# Designing a minibinder against a bacterial NIPSNAP domain-containing protein

The target is a bacterial NIPSNAP domain-containing protein.

Target sequence: MNHYLIELYTPNAAWKGLAIEERKKYLNEVGTAMSGLYEAGVKALTLSPLSPDVDQTSEHQFLAVWSFPDQDTCDALLAGIKASRWYNYFDHVNAAGKETGFLEHLDTLTTIK

Starting minibinder: NPLESLTFILEIPKEIAIVLVRKYRAENGDEDADEEVTEEDVIRFAKENKDSSNPLYRSISRQFLKVLAEAEKQQ

This is the structural model for those sequences.
């Protein structure tokens, strides 16, 4: 079953303080580092600005949704993000989980203590 | 800082591979799974796994070996 990572994020003051050419260089290096992860089965389902006018939404500016064939591949992406020092430049709320069935999920909610 | 920027290029595939070495040790039942992972350990892992049936081990191993070879040519 697929695994998912959802990232909500906003460029912070450190990012906004970089010159445009430094931003381009950094993003190119991060993008190049992604090649092995894409080959391993990481998929960017979307990389987009947050849609407006959504109830119970976040104040963050961007959404990333990723899928993975297993937990190890998700862990590898998270390790790569940390190694790139991404969180020095972007403030995040992350969520990750493994796909389950609808009825299984409802049973989990019903029996939660 | 240009020098600090260069360390990111070299560190990303290495740090991913370090995580995979720990998983590989645990998968094989090694009691030393908690030991420090050295660069030599990563190199050995990558050489052993560049043709692995595990797509993650294979792709990351190949990426690391490529980056390592490029870094050695520039010394």
């Amino acid at each position: 079953m697929n695994h998912y990572l959802i990232e909500l994020y906003t460029p912070n003051a450190a990012w906004k303080g970089l010159a445009i050419e430094e931003r381009k260089k950094y993003l190119n290096e991060v993008g190049t580092a992604m090649s092995g992860l894409y080959e391993a089965g990481v998929k960017a389902l979307t990389l987009s600005p947050l849609s407006p006018d959504v109830d119970q939404t976040s104040e963050h500016q961007f959404l990333a949704v990723w899928s993975f064939p297993d937990q190890d591949t998700c862990d590898a992406l998270l390790a790569g993000i940390k190694a790139s020092r991404w969180y020095n430049y972007f403030d995040h709320v992350n969520a990750a989980g493994k796909e389950t069935g609808f009825l299984e999920h409802l049973d989990t909610l019903t029996t939660i203590k | 800082n240009p020098l600090e920027s260069l360390t990111f290029i070299l560190e990303i595939p290495k740090e991913i591979a370090i995580v995979l070495v720990r998983k590989y040790r645990a998968e094989n039942g090694d009691e030393d799974a908690d030991e420090e992972v050295t660069e030599e350990d990563v190199i050995r892992f990558a050489k052993e796994n560049k043709d692995s049936s595990n797509p993650l081990y294979r792709s990351i191993s190949r990426q690391f070996l490529k980056v390592l070879a490029e870094a050695e040519k520039q010394q």

All structures and binding effects here are computed predictions, not experimental findings.

## Binder helices 1 and 3

The first design combines F8K, I9V and I12L on helix 1. Phe8 rests against target Tyr26 and Arg85, Ile9 against target Glu29, and Ile12 against target Ala33, Gly80, Ala83 and Ser84. Together, the substitutions sharply decrease predicted affinity, so the starting design remains the current lead. Lys8 sits near the like charge of target Lys25, Val9 makes no steady contact, and Leu12 misses target Gly80. Repulsion and thinner packing probably both contribute.

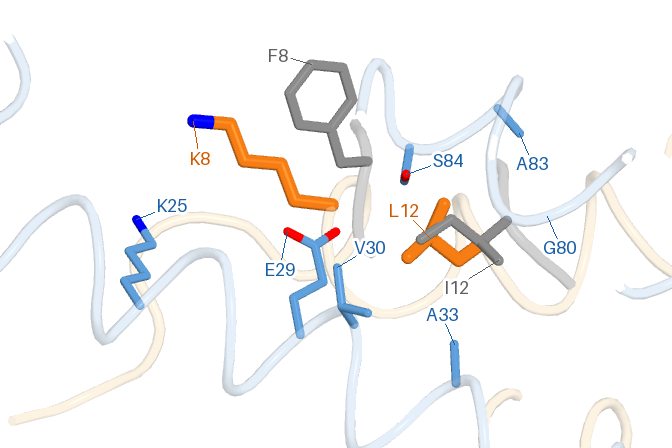
I12L and F8K near target Lys25, Ala33, Gly80 and Ala83, with old side chains gray, new ones orange and target residues blue. In every panel, a dashed line is a polar contact in that particular model; the text goes by what most predictions agree on, which may be fewer bonds.

Next come F8G, L56V and S59K. Besides Phe8, these replace two helix 3 residues: Leu56, which lies on target Ala40, Asp72 and Thr73, and Ser59, which touches target Glu39 and hydrogen-bonds to the backbone of target Gly36. The predicted effect on binding is a large reduction. No reliable pose emerges, though stripping nonpolar surface from both helices is a plausible cause.

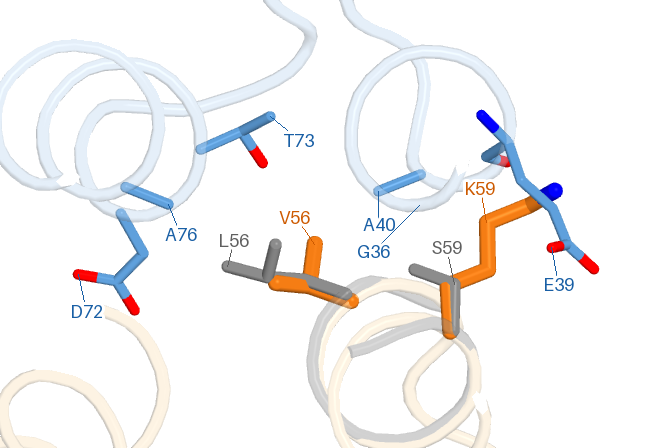
L56V and S59K, overlaid on the earlier pose, near target Gly36, Glu39, Ala40 and Thr73.

E11W, S59W and Q63I replace Glu11's salt bridge to target Arg85 and the hydrogen bonds that Ser59 and Gln63 make to the target backbone around Gly36. Computationally, this design binds far less well than the current lead. Trp11 meets target Ala83, Trp59 covers target Met34, Gly36 and Leu37, and Ile63 finds no steady partner. The pose shifts and binder Ile16 and Ile60 lose target Leu37, suggesting that the added bulk displaces existing packing.

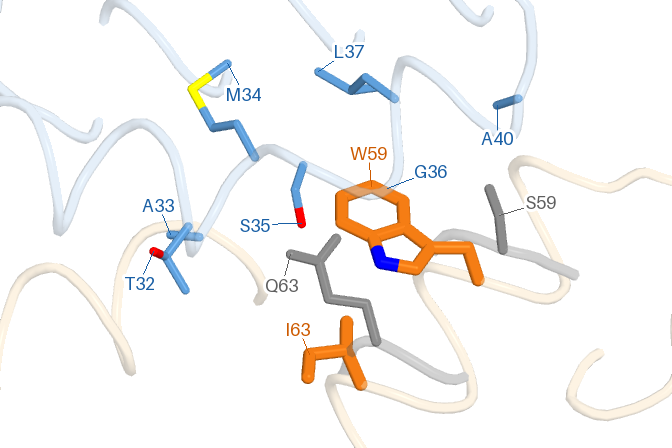
S59W and Q63I beside target Ala33, Met34, Gly36 and Leu37.

## Charged positions on helix 1

K23V replaces a lysine that forms salt bridges with target Asp72 and Asp75. The substitution decreases the binder's predicted affinity. Val23 still touches target Asp72 but cannot pair with its charge, which likely matters in this pose. Binder Val19 also loses target Ala79.

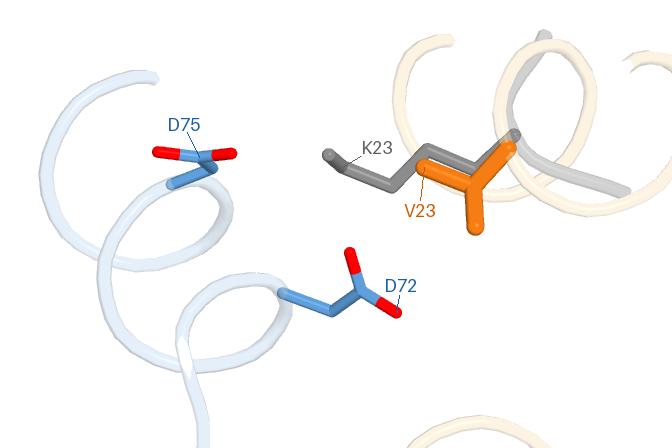
K23V opposite target Asp72 and Asp75.

E11D shortens the binder's salt-bridge partner for target Arg85. Judged against the current lead, the computed effect is neutral, and it is not kept. Asp11 makes no steady contact, so that bridge appears dispensable.

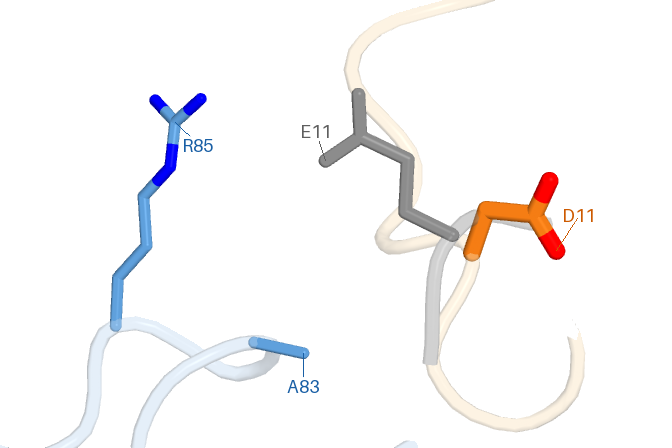
E11D near target Ala83 and Arg85.

## Helix 3 and its neighbors

The next design carries K23D, L56M and I60T. Lys23 pairs with the target's aspartates, Leu56 lies by target Ala40, and Ile60 covers target Gly36 and Leu37. In the model, it binds much more weakly than the current lead. Without a dependable pose the cause is uncertain, but Asp23 would face like charges and Thr60 would bring a hydroxyl to a nonpolar patch.

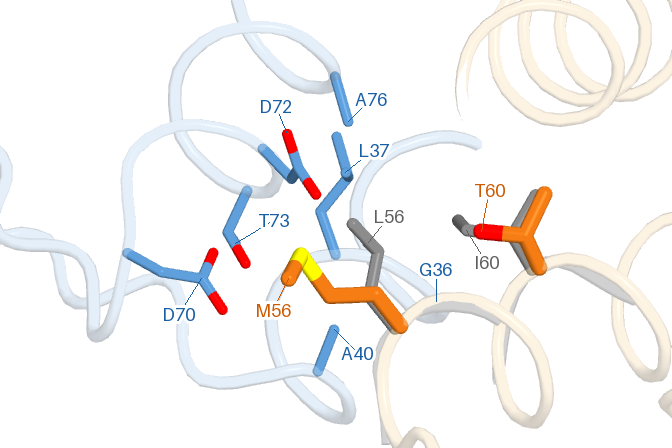
L56M and I60T, overlaid on the earlier pose, near target Gly36, Leu37, Ala40 and Thr73.

S5L, E15Q and I60Y alter Ser5, which has no steady partner, Glu15, which touches target Ala83, and again Ile60. Predicted affinity falls steeply. The complex cannot be placed with confidence; tyrosine may be too large for the space over target Gly36, but its effect is not isolated.

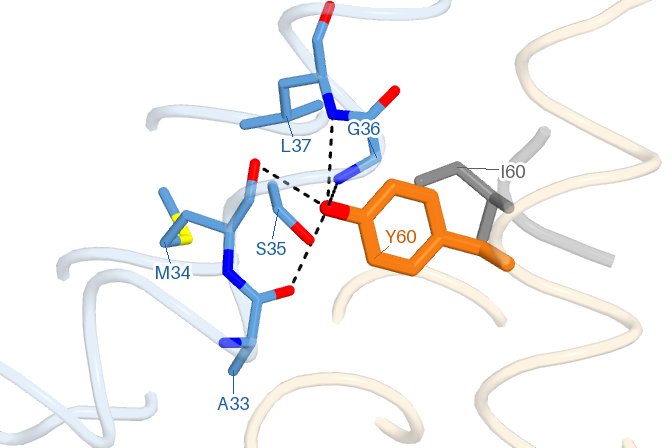
I60Y beside target Ala33, Gly36 and Leu37.

P55K replaces a helix 3 proline that only grazes target Ala40. The predicted effect on binding is an improvement, and this design becomes the current lead. Lys55 packs against target Ala40, and binder Phe8 gains target Glu29. The longer side chain may help, as may relieving the helix of a proline.

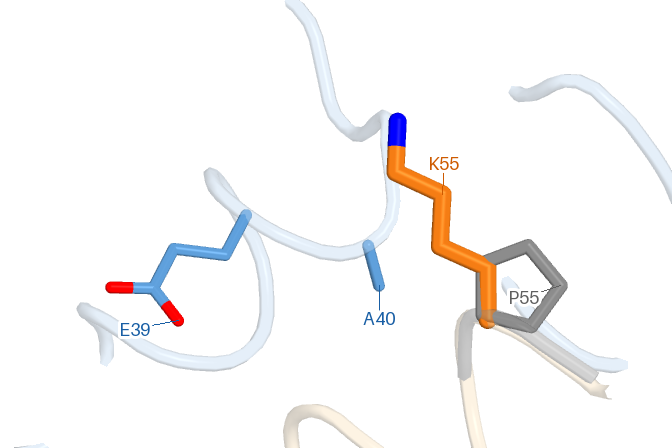
P55K next to target Glu39 and Ala40.

On that background come S5P, L56V and I60V. Ser5 now hydrogen-bonds to target Glu29, Leu56 also reaches target Ala76, and Ile60 still covers target Gly36 and Leu37. The computed binding compares very unfavorably with the current lead. No pose is trustworthy, but proline lacks the serine's hydroxyl, and the shorter valines may leave gaps.

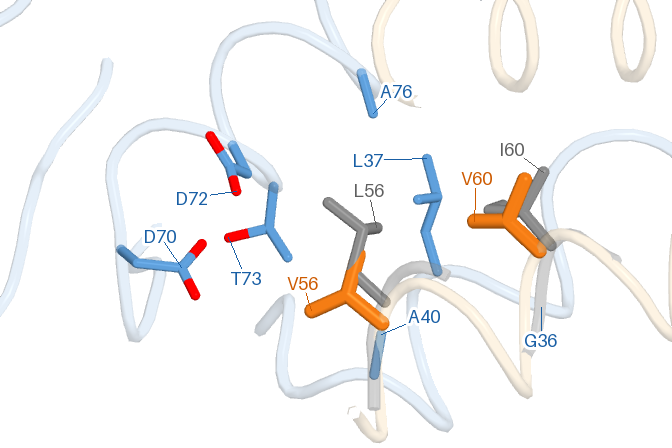
L56V and I60V near target Gly36, Leu37, Ala40 and Ala76.

## The middle of the interface

I9K, I12K and Q63L replace Ile9, lying on target Glu29, Thr32 and Ala33; Ile12, between target Ala33 and Ala83; and Gln63, hydrogen-bonded to target Ala33, Ser35 and Gly36. The substitutions greatly decrease predicted affinity. The model settles on no convincing pose. Burying lysines against alanines is probably costly, and leucine cannot make the glutamine's hydrogen bonds.

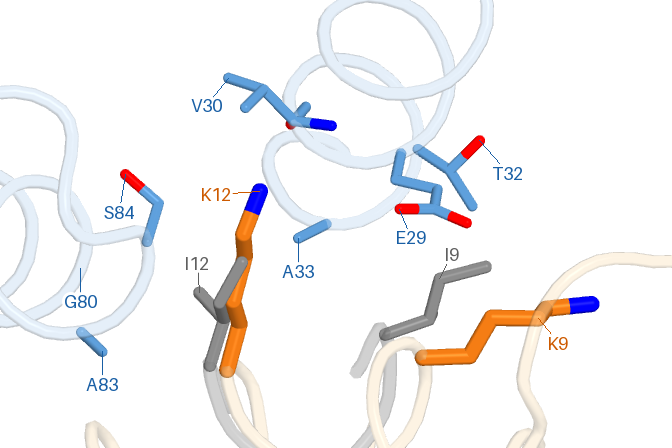
I12K and I9K facing target Glu29, Ala33, Gly80 and Ala83.

The following design combines P13L, I16M and S59A. Pro13 scarcely reaches target Ala33, Ile16 contacts target Leu37, Ala76, Ala79 and Gly80, and Ser59 hydrogen-bonds to target Gly36. The modelled effect on binding is an improvement, and all three substitutions join P55K in the current lead. Leu13 packs onto target Ala33, Met16 trades target Ala79 for Met34, and Ala59 rests on target Gly36.

Better nonpolar fit and a more regular helix could explain this, though no single substitution can take the credit. The gain comes despite losing the position 59 hydrogen bond, Glu11's salt bridge, Lys55's packing on target Ala40 and Ile60's contact with target Gly36.

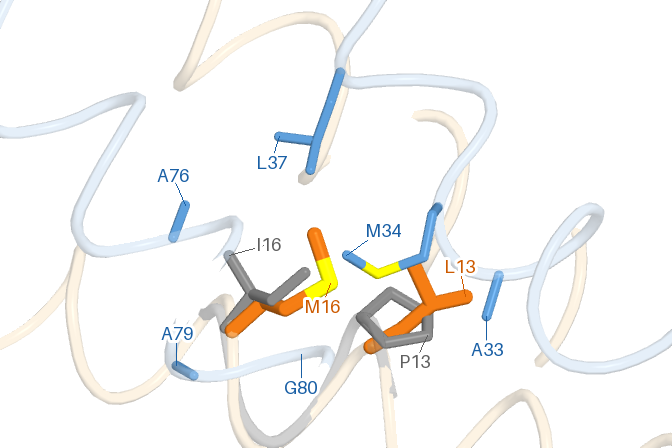
I16M and P13L against target Ala33, Met34, Leu37 and Ala76.

E15K reverses the charge of a binder residue touching target Ala83. Computationally, it binds comparably to the current lead and is not retained. Lys15 keeps the contact, which probably depends on the side chain's carbon stem more than its tip. Binder Glu4 gains a salt bridge to target Lys25, without evident benefit.

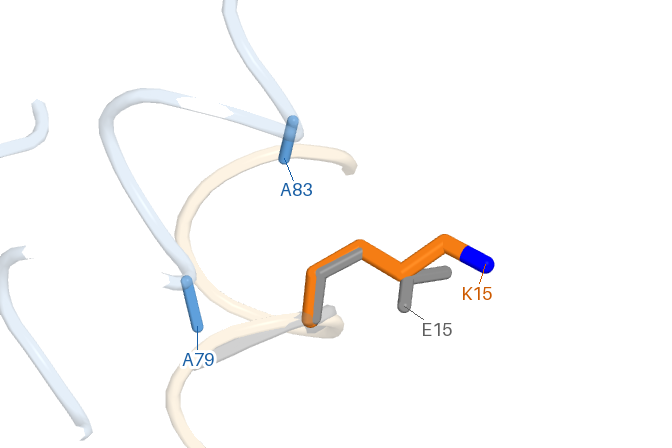
E15K beside target Ala79 and Ala83.

## The rim and the loops

K23V returns with E31P and N54R. Lys23 now bridges only to target Asp72, while Glu31 and Asn54 sit in binder loops with no steady target contact. Predicted affinity is essentially unaltered, and the current lead stands. Val23 touches target Asp72 and the loop residues stay unengaged. Valine may cost less now that the lysine has already lost target Asp75, though the other substitutions could mask a penalty.

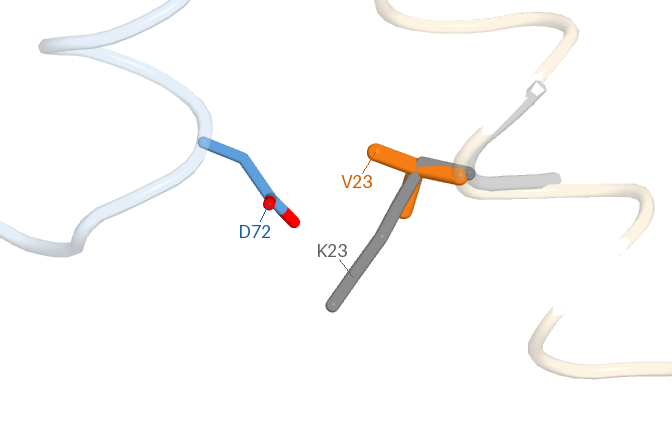
K23V beside target Asp72.

K73A trims a helix 3 lysine with no lasting hold on the target. Its predicted effect is neutral, and it is left behind. Ala73 is equally uninvolved, as expected away from the interface.

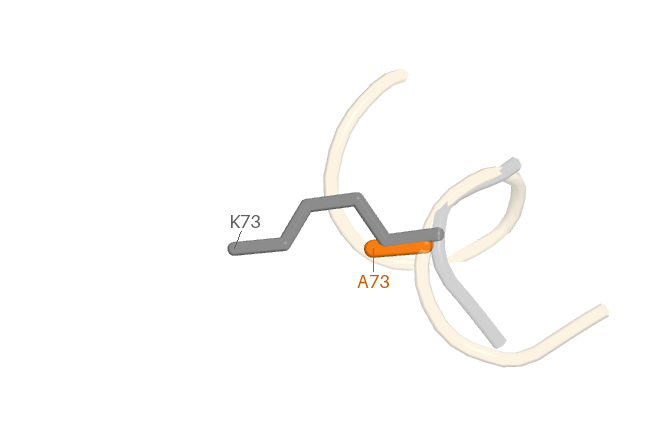
K73A, with no target residue close enough to show.

K14L replaces a helix 1 lysine that also lacks a steady partner. In the model, this design binds about as well as the current lead, which stays. Leu14 adds no contact. Salt bridges appear from binder Glu4 to target Lys25 and binder Glu11 to target Arg85, again suggesting that these pairs count for little.

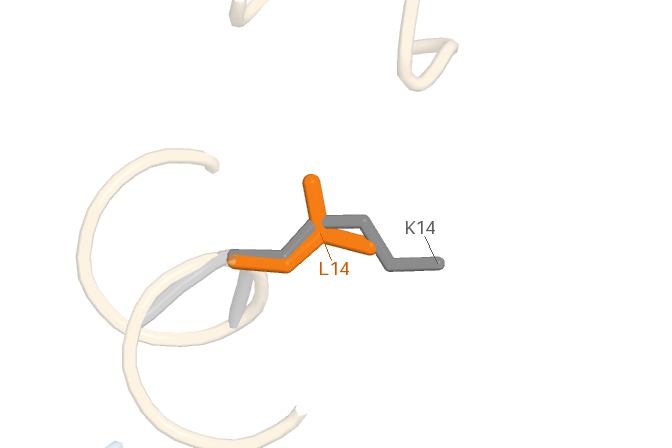
K14L, with no target residue within drawing range.

E4Q, K55R and L56M come together. Glu4 brushes target Lys25, Lys55 brushes target Glu39 and Ala40, and Leu56 sits on target Ala40, Asp72 and Thr73. The combination decreases predicted affinity. Gln4 stays marginal, Arg55 hydrogen-bonds to the backbone of target Glu39, and Met56 keeps the leucine's partners. Binder Met16 loses target Met34 and binder Ala59 loses target Gly36, but other contacts form, so the contacts give no clear explanation.

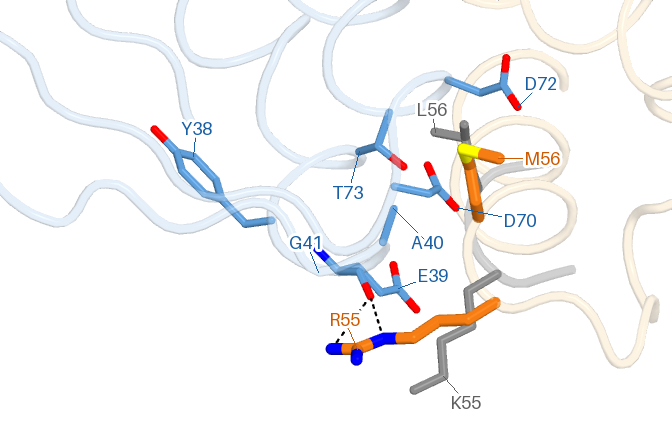
L56M and K55R near target Glu39, Ala40, Asp72 and Thr73.

Another design joins N1S and S5T to K23V. Asn1 skims target Lys25, Ser5 hydrogen-bonds to target Glu29, and Lys23 pairs with target Asp72. The computed effect is neutral, so none is adopted. Ser1 remains peripheral, Thr5 preserves the hydrogen bond with its own hydroxyl, and losing the position 23 salt bridge again seems tolerable on this background.

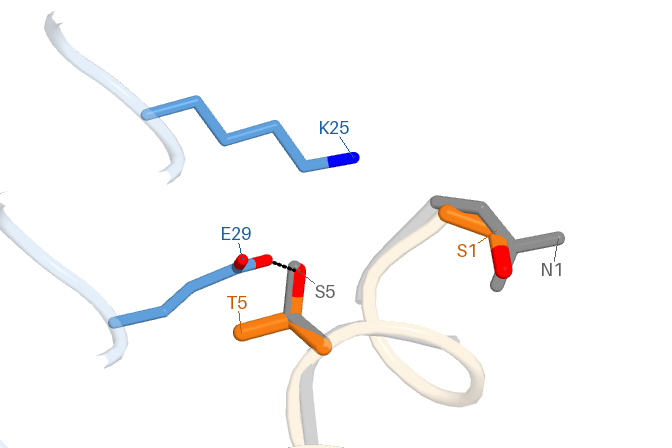
S5T and N1S near target Lys25 and Glu29.

D34G removes a binder loop side chain that makes no steady target contact. Computationally, the design binds on a par with the current lead and is not carried forward. Gly34 makes no contact either, and the loop seems to tolerate the extra flexibility.

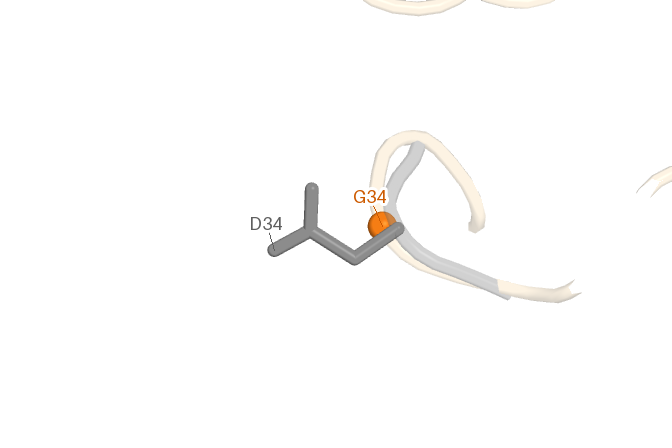
D34G, with no target residue near enough to draw.

## The whole interface

The best design carries P13L, I16M, P55K and S59A. It is predicted to bind far better than the start, with a confidently modelled interface.

Final sequence: NPLESLTFILEILKEMAIVLVRKYRAENGDEDADEEVTEEDVIRFAKENKDSSNKLYRAISRQFLKVLAEAEKQQ

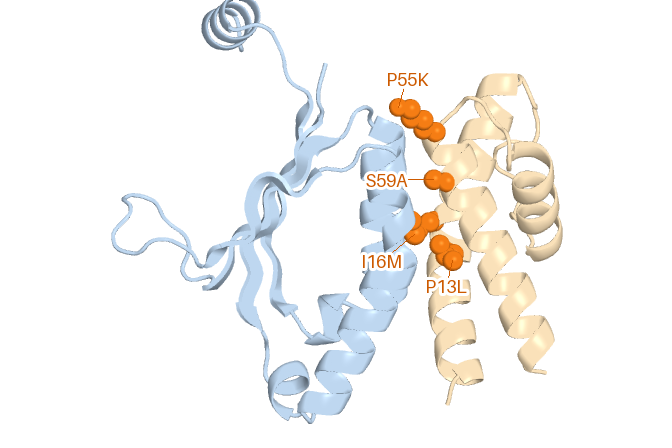
The final complex, with the target pale blue, the binder pale orange and side chains that differ from the start as orange spheres.

The predictions favor close nonpolar packing on this target's alanine- and glycine-rich helical surface. On binder helix 1, that means an aromatic Phe8 by target Tyr26, aliphatic Ile9, Ile12 and Leu13 around target Ala33, and Met16 reaching target Met34 and Leu37. On helix 3, they favor Leu56 by target Ala40 and Thr73 and a small residue at 59 over target Gly36. Ile60 is worth keeping, since every design replacing it fares much worse, though always with other substitutions.

Around this core, the favored polar groups are a hydroxyl at binder position 5 for target Glu29, and binder Gln63 for target Ser35 and the nearby backbone. Lysine is preferred to proline at binder position 55. Binder Lys23 suits target Asp72, although its value depends on the background, while the salt bridges from binder positions 4 and 11 appear optional.

The patterns to avoid, inferred mostly from combined substitutions, are charged or shortened side chains in the core, bulky rings over target Gly36, and like charges facing target Lys25 or Asp72. Substitutions tried away from the interface bring no predicted gain.